Shaping a nanobody against 6,7-dimethyl-8-ribityllumazine synthase

This site on bacterial 6,7-dimethyl-8-ribityllumazine synthase mixes aromatic and aliphatic side chains with glutamates and exposed loop backbone. A binder has to cover the greasy parts without stranding the polar groups beside them. All structures and binding effects here were computed, and none has been checked by experiment.

The target sequence: MSKQTNKTFEGKRDGAGLTIAIAVSRFHSAITKKLLESAKSCLMRHDVTEEEIHVAWVSGAFELPQAVHALAQTGRYDGILPLGCVIRGETPHFDYICQAMTMGITKLSLESDIPIVFGVLTTDTLEQAWARAGLESDKGIEAAEALLDLIHVIRAIQSS

The starting nanobody: QVQLVESGGGLVQAGGSLRLSCAASGATIKFSDMTWFRQAPGKEREFVAAVNLKSGRTTYLPSVKGRFTISRDNAKNTVYLQMSSLKPEDTAVYYCGGYENKDSLYYDDDDYWGQGTQVTVSS

Computed backbone of the complex, before any changes:
């Protein structure tokens, strides 16, 4: 249809016909349950049917890359949303876990055919985590919307 | 063994005020944050407020912001929830929580909870 040589590829928040996997860590479960609720509600508001939202629980953020990898390997999903919460403790443990988890998810996002976004809270305090789990902002909503946008941007690029 | 004990609940008419207290007792433990949750009959437990005990930063459920104030008295190991302009929908059992910040990845932290105190707001 267009005869123009320059193109703009834009996403959209349209979940109709999509099947989405969510990998969620149990650590800080009150917070991660809230992130999950927010993400699911957001996806359904954008027309993903509830039956097409599949959830995998893992113990902690370090296991999220392995769960995402397994979900991607099934070939069933149009997008994968890792959710979790890591809060800084006394030692550098926090930094190593967050770095390993983030690098693992980043690697998978580049190597997989399936769009993957980042929905894990990494905060200095519990108060900061709750603020970002729906009280001042909602990482679950933000990540779900980002996933829908990314799915459609990639599809637009690939169909050109 | 750490115990959290809530007090200050009761029956109040709409528009009224209550001050809840949460005292920590037992073995020495350093909470990094303290929280209030509430649970109405037939509903899931809902976050109400949190305070970071080092910085004093607070966050609130949007529906209570401006009406409720969480505060602390570190010398008494006590956290308060000052509730004003109370509404019937604030009726719930209110629970105090304590969070100990640990370097753990695989287990839920030692979230400590009290027994709860009933707040009933009549219309």

Numbering runs sequentially along each chain, without an antibody scheme. In the starting model, the first baseline, the binder's framework residues Phe37 and Phe47 covered target Trp130. CDR1 and CDR2 met target Thr125 through Glu127, while CDR3 reached the target loops around Phe27 and Thr91.

The first design changed Asn52 to Val, Ser104 to Leu and Asp108 to Tyr, and scored far below the baseline. Originally these residues touched target Thr125, touched Phe27 and hydrogen-bonded to Ser29, respectively. The variant could not be placed reliably, so its contacts were unknown.

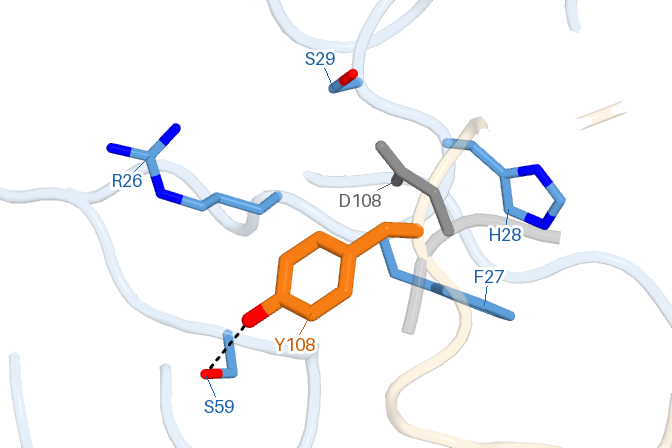
Asp108 to Tyr near target Phe27, His28 and Ser29, with the old side chain gray, the new one orange and target residues blue. These views use one predicted model apiece and draw its polar contacts as dashes; some don't hold up in repeat predictions, and the text doesn't count them.

Thr58 to Ala with Leu105 to Ile came out far ahead in the prediction and became the baseline. Position 58 in CDR2 still only grazed target Glu127 and Glu136, and the CDR3 isoleucine lay against target His93 and Ile97 as leucine had. These unchanged contacts did not explain the gain.

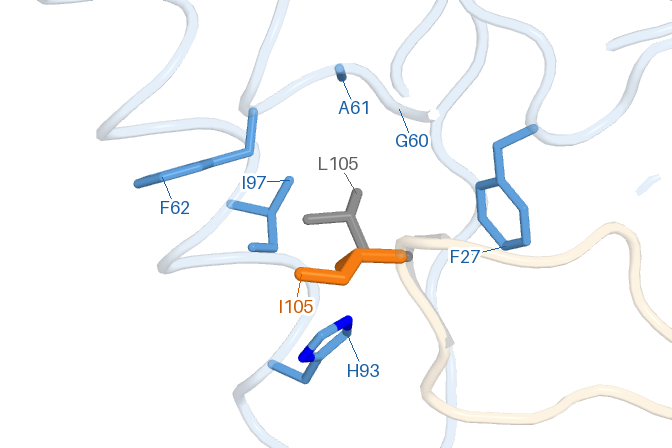
Leu105 to Ile beside target Phe62, His93 and Ile97.

Changing Asp33 to Glu, Tyr106 to Val and Tyr107 to Phe was predicted to be strongly deleterious. Asp33 in CDR1 had rested on target Leu126 and hydrogen-bonded to the Glu127 backbone. Binder Tyr106 had bonded to target Glu63, which a valine side chain cannot do. No dependable pose emerged to show which replacement mattered.

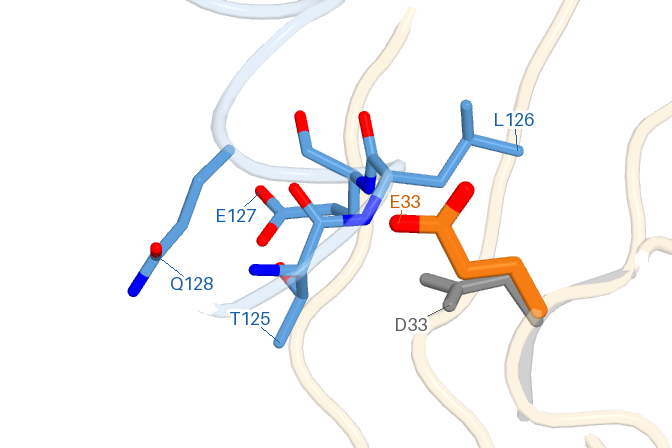
Asp33 to Glu, laid onto the earlier pose, beside target Thr125, Leu126 and Glu127.

With Thr35 to Ala and Tyr107 to Lys, the design fell far behind in the prediction. Position 35 gave up a glancing contact with target Leu126, while 107 stayed at the edge of target Phe27. Elsewhere, binder Thr59 lost target Ala131 and Glu136, and binder Ser104 lost Phe27, suggesting an indirect loosening of the interface.

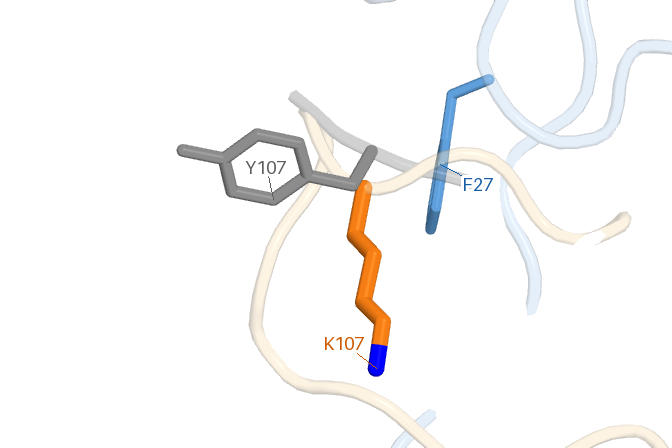
Tyr107 to Lys beside target Phe27.

Asp33 to Glu, now paired with Arg57 to Ser, scored far below the baseline and gave no trustworthy pose. Arg57 in CDR2 had formed a salt bridge with target Glu127, which serine cannot supply. Glutamate may also have been too long for Asp33's backbone hydrogen bond, though it was never tried alone.

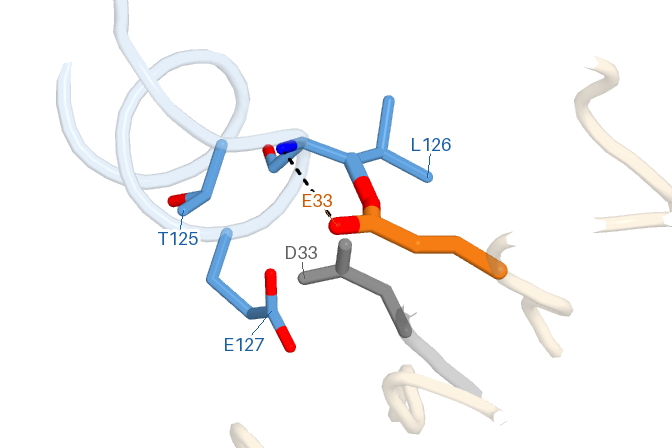
Asp33 to Glu with target Thr125, Leu126 and Glu127.

The combination of Arg57 to Phe and Asp109 to Asn was predicted to be highly deleterious. Phenylalanine merely brushed target Glu127, and binder Ser104 slipped off target Phe27. Neither residue at 109 held a lasting contact, so the lost salt bridge seemed the likelier cause.

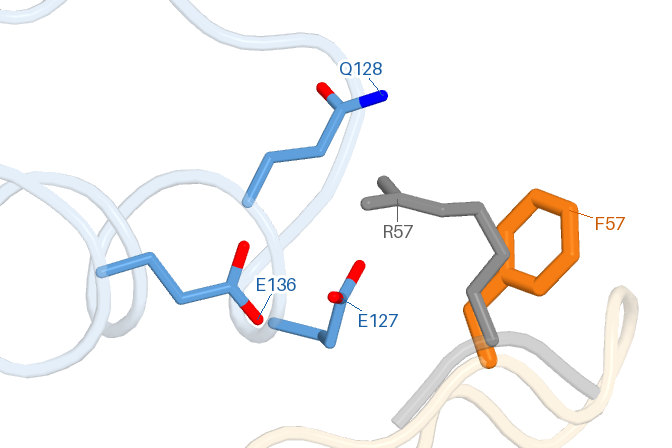
Arg57 to Phe near target Glu127, Gln128 and Glu136.

A design carrying Ala58 to His, Tyr99 to Phe and Ser104 to Ile scored below the baseline. His58 stayed peripheral, and Phe99 kept target His28 and Leu126 while adding Ile87. Ile104, however, lost serine's packing against target Phe27 and its main-chain hydrogen bond to His93, perhaps because the branched side chain altered the loop.

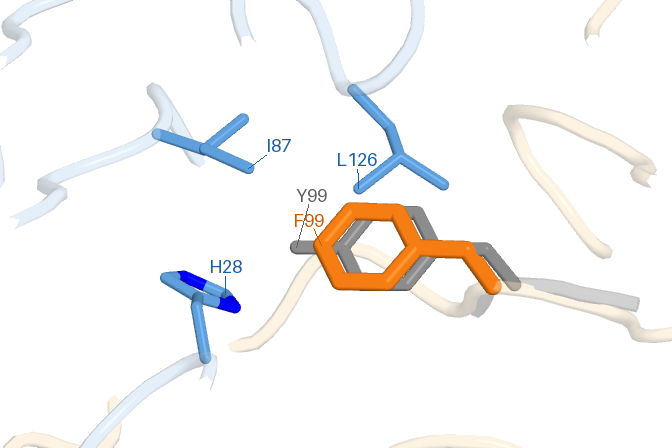
Tyr99 to Phe among target His28, Ile87 and Leu126.

Thr35 to Glu, Ser104 to Asp and Asp108 to His together came out behind in the prediction. Glu35 gained a hydrogen bond to target Trp130, and Asp104 preserved serine's contacts. His108 lost aspartate's bonds to target Ser29 and the His28 backbone, which probably outweighed the gains, since a carboxylate suits backbone amides well.

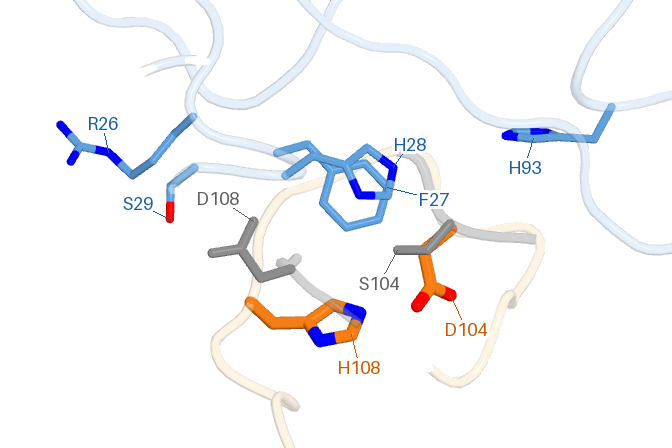
Ser104 to Asp and Asp108 to His near target Phe27, His28, Ser29 and His93.

Trimming Asp33 to Gly and Arg57 to Ala put the design far behind in the prediction. Both the backbone hydrogen bond and the salt bridge to target Glu127 disappeared, and binder Asn52 and Thr59 lost contacts too. The small residues apparently left this target helix poorly held.

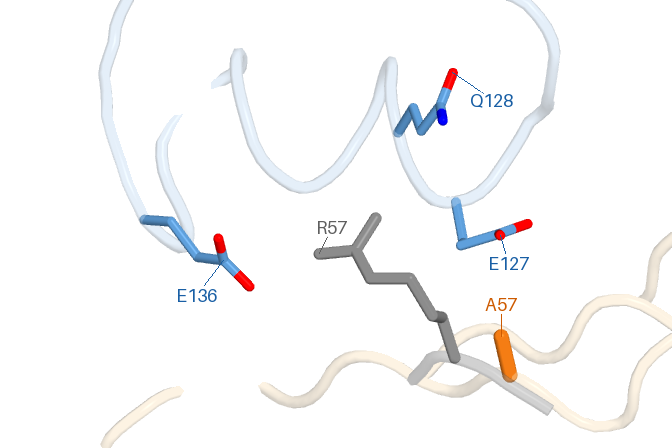
Arg57 to Ala near target Glu127, Gln128 and Glu136.

Glu100 to Asp with Asp111 to Tyr was predicted to be beneficial, and both were carried forward. Neither CDR3 position had engaged the target steadily, and Asp100 still did not. Tyr111, though, laid its ring against target His28 and Leu126 and hydrogen-bonded to the histidine. That match to a partly polar patch made it the more plausible contributor.

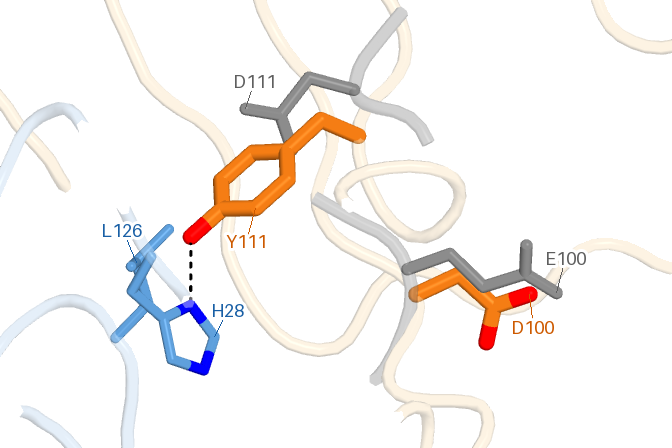
Asp111 to Tyr and Glu100 to Asp with target His28 and Leu126.

The next design changed Asn52 to Pro, Asp103 to Glu and Ser104 to Thr, and scored far below the new baseline. Glu103 still held the target loop around Thr91, and Thr104's backbone bonded to target His93. Pro52 traded target Thr125 for Glu127, while binder Arg57, Thr59 and Ile105 lost packing. Proline may have distorted CDR2, but the local contacts offered no clear explanation.

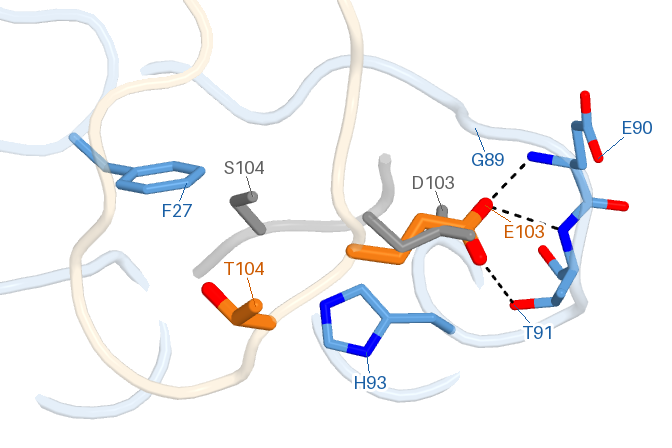
Asp103 to Glu and Ser104 to Thr near target Phe27, Glu90, Thr91 and His93.

Lys102 to Arg, Tyr107 to Pro and Asp110 to Asn came out ahead in the prediction and entered the baseline. Arg102 only skimmed target Glu90, and Asn110 lost a faint contact with target Phe27. Pro107 settled against target Arg26 and Phe27, where tyrosine had hardly made contact, and binder Asp108 gained bonds to the target backbone at His28 and Ser29. Proline may have stiffened CDR3 in a useful shape, offsetting some lost contacts at target Leu126 and Glu127.

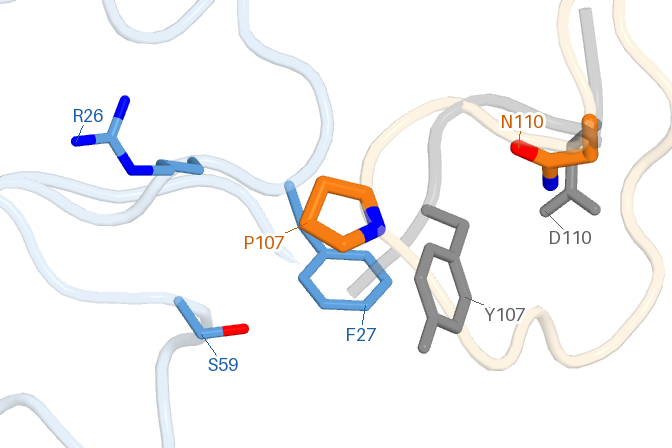
Tyr107 to Pro and Asp110 to Asn with target Arg26, Phe27 and Ser59.

Pairing Ser104 to Val with Tyr111 to Trp was predicted to be strongly deleterious. Valine sat more closely on target Phe27. Tryptophan kept target Leu126 but lost tyrosine's packing and hydrogen bond with His28, and binder Asp108 also let go of that histidine's backbone. The larger ring may have fitted poorly there.

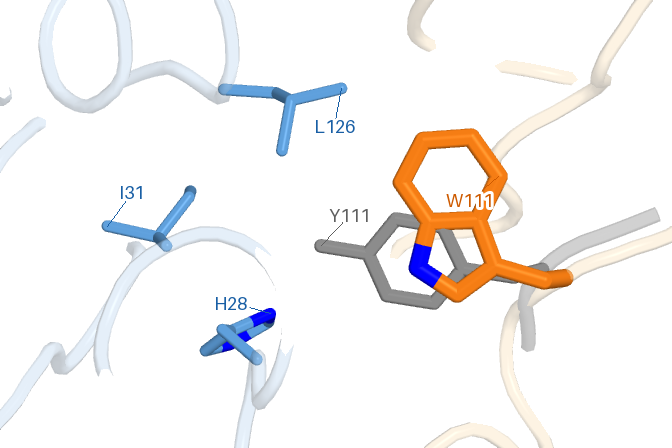
Tyr111 to Trp beside target His28, Ile31 and Leu126.

With Tyr99 to Glu, Asp108 to Ser and Tyr111 to Asp, the design scored far below the baseline. Glu99 hydrogen-bonded to target His28 and kept Leu126 but lost Ile87. Binder Ser108 and Asp111 made no stable contacts, and the nanobody shifted on the target, plausibly because the aromatic cover and the backbone anchor vanished together.

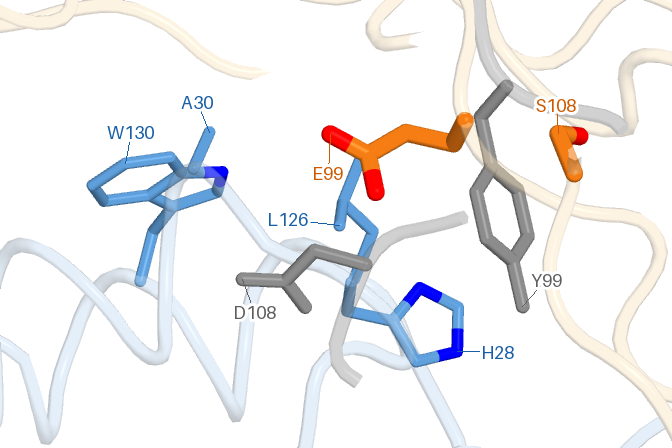
Tyr99 to Glu and Asp108 to Ser near target His28, Ala30, Leu126 and Trp130, with the old binder laid onto the new pose.

Ala50 to Ser with Pro107 to Leu came out far behind in the prediction. Position 50 in CDR2 remained marginal to target Glu127, while Leu107 retained target Phe27 but lost Arg26. That modest change hardly explained so large a drop, though losing proline's backbone constraint may have contributed.

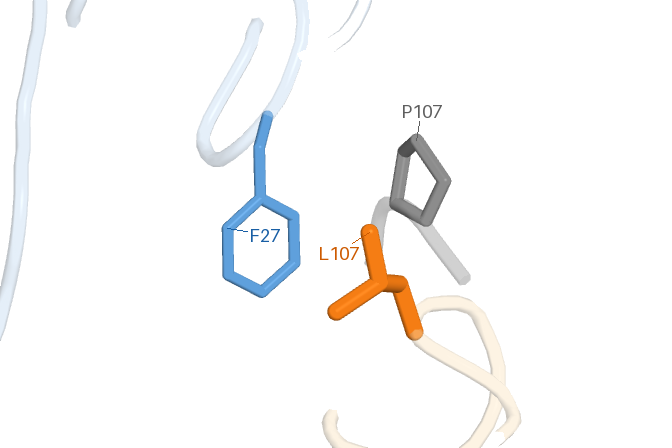
Pro107 to Leu beside target Phe27, with the old binder laid onto the new pose.

A design combining Asp103 to Gly and Tyr111 to Trp scored far below the baseline. Glycine surrendered aspartate's hydrogen bonds to target Thr91. As before, Trp111 kept only target Leu126, and binder Asp108 lost its bond to the target His28 backbone. The repetition cast suspicion on tryptophan without isolating it.

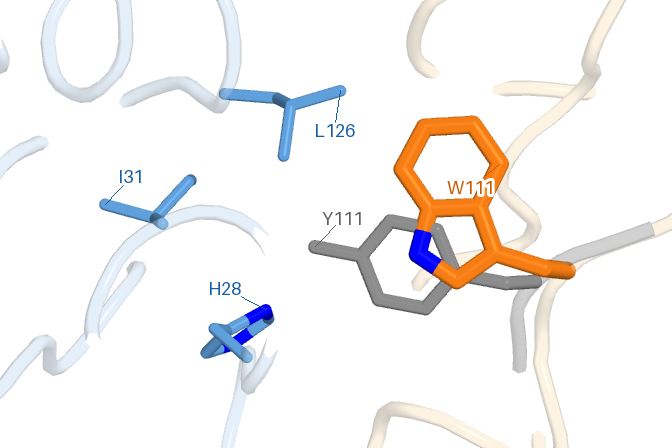
Tyr111 to Trp with target His28, Ile31 and Leu126.

The best design overall carried Thr58 to Ala, Glu100 to Asp, Lys102 to Arg, Leu105 to Ile, Tyr107 to Pro, Asp110 to Asn and Asp111 to Tyr. It scored far above the start, with a confidently predicted interface.

Its sequence: QVQLVESGGGLVQAGGSLRLSCAASGATIKFSDMTWFRQAPGKEREFVAAVNLKSGRATYLPSVKGRFTISRDNAKNTVYLQMSSLKPEDTAVYYCGGYDNRDSIYPDDNYYWGQGTQVTVSS

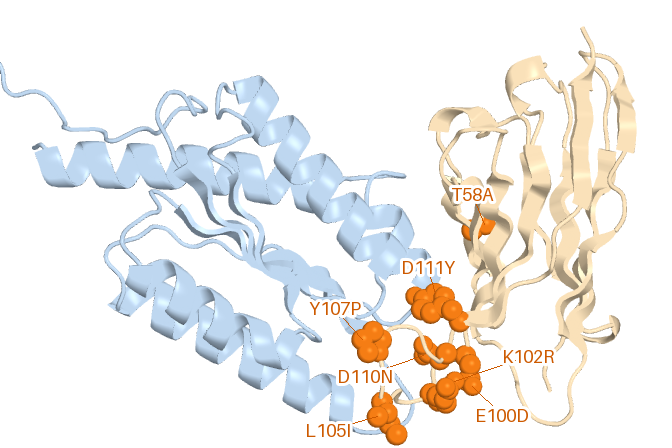
The whole final complex, with the target pale blue, the binder pale orange and side chains that differ from the start as orange spheres.

The predictions favored a binder with tyrosines at 99 and 111 over target His28 and Leu126, and proline at 107 against target Arg26 and Phe27. They also favored short carboxylates facing target backbone: binder Asp33 at Glu127, Asp103 at Thr91, and Asp108 at His28 and Ser29. Binder Phe37, Phe47, Thr59 and Pro62 covered the target's Trp130 and Leu135 patch, but were never varied. Binder Ala58 and Ile105 were favored as a pair, for reasons the contacts left open.

Designs fared worse when they replaced those aspartates, put tryptophan or aspartate at 111, or altered binder Asn52, Ser104 or Arg57, although the arginine's contact faded in the best design. Because replacements always came in groups, each preference remained an inference. Overall, the models favored well-fitted rings on the target's hydrophobic patches, with compact hydrogen-bond acceptors at the neighboring backbone.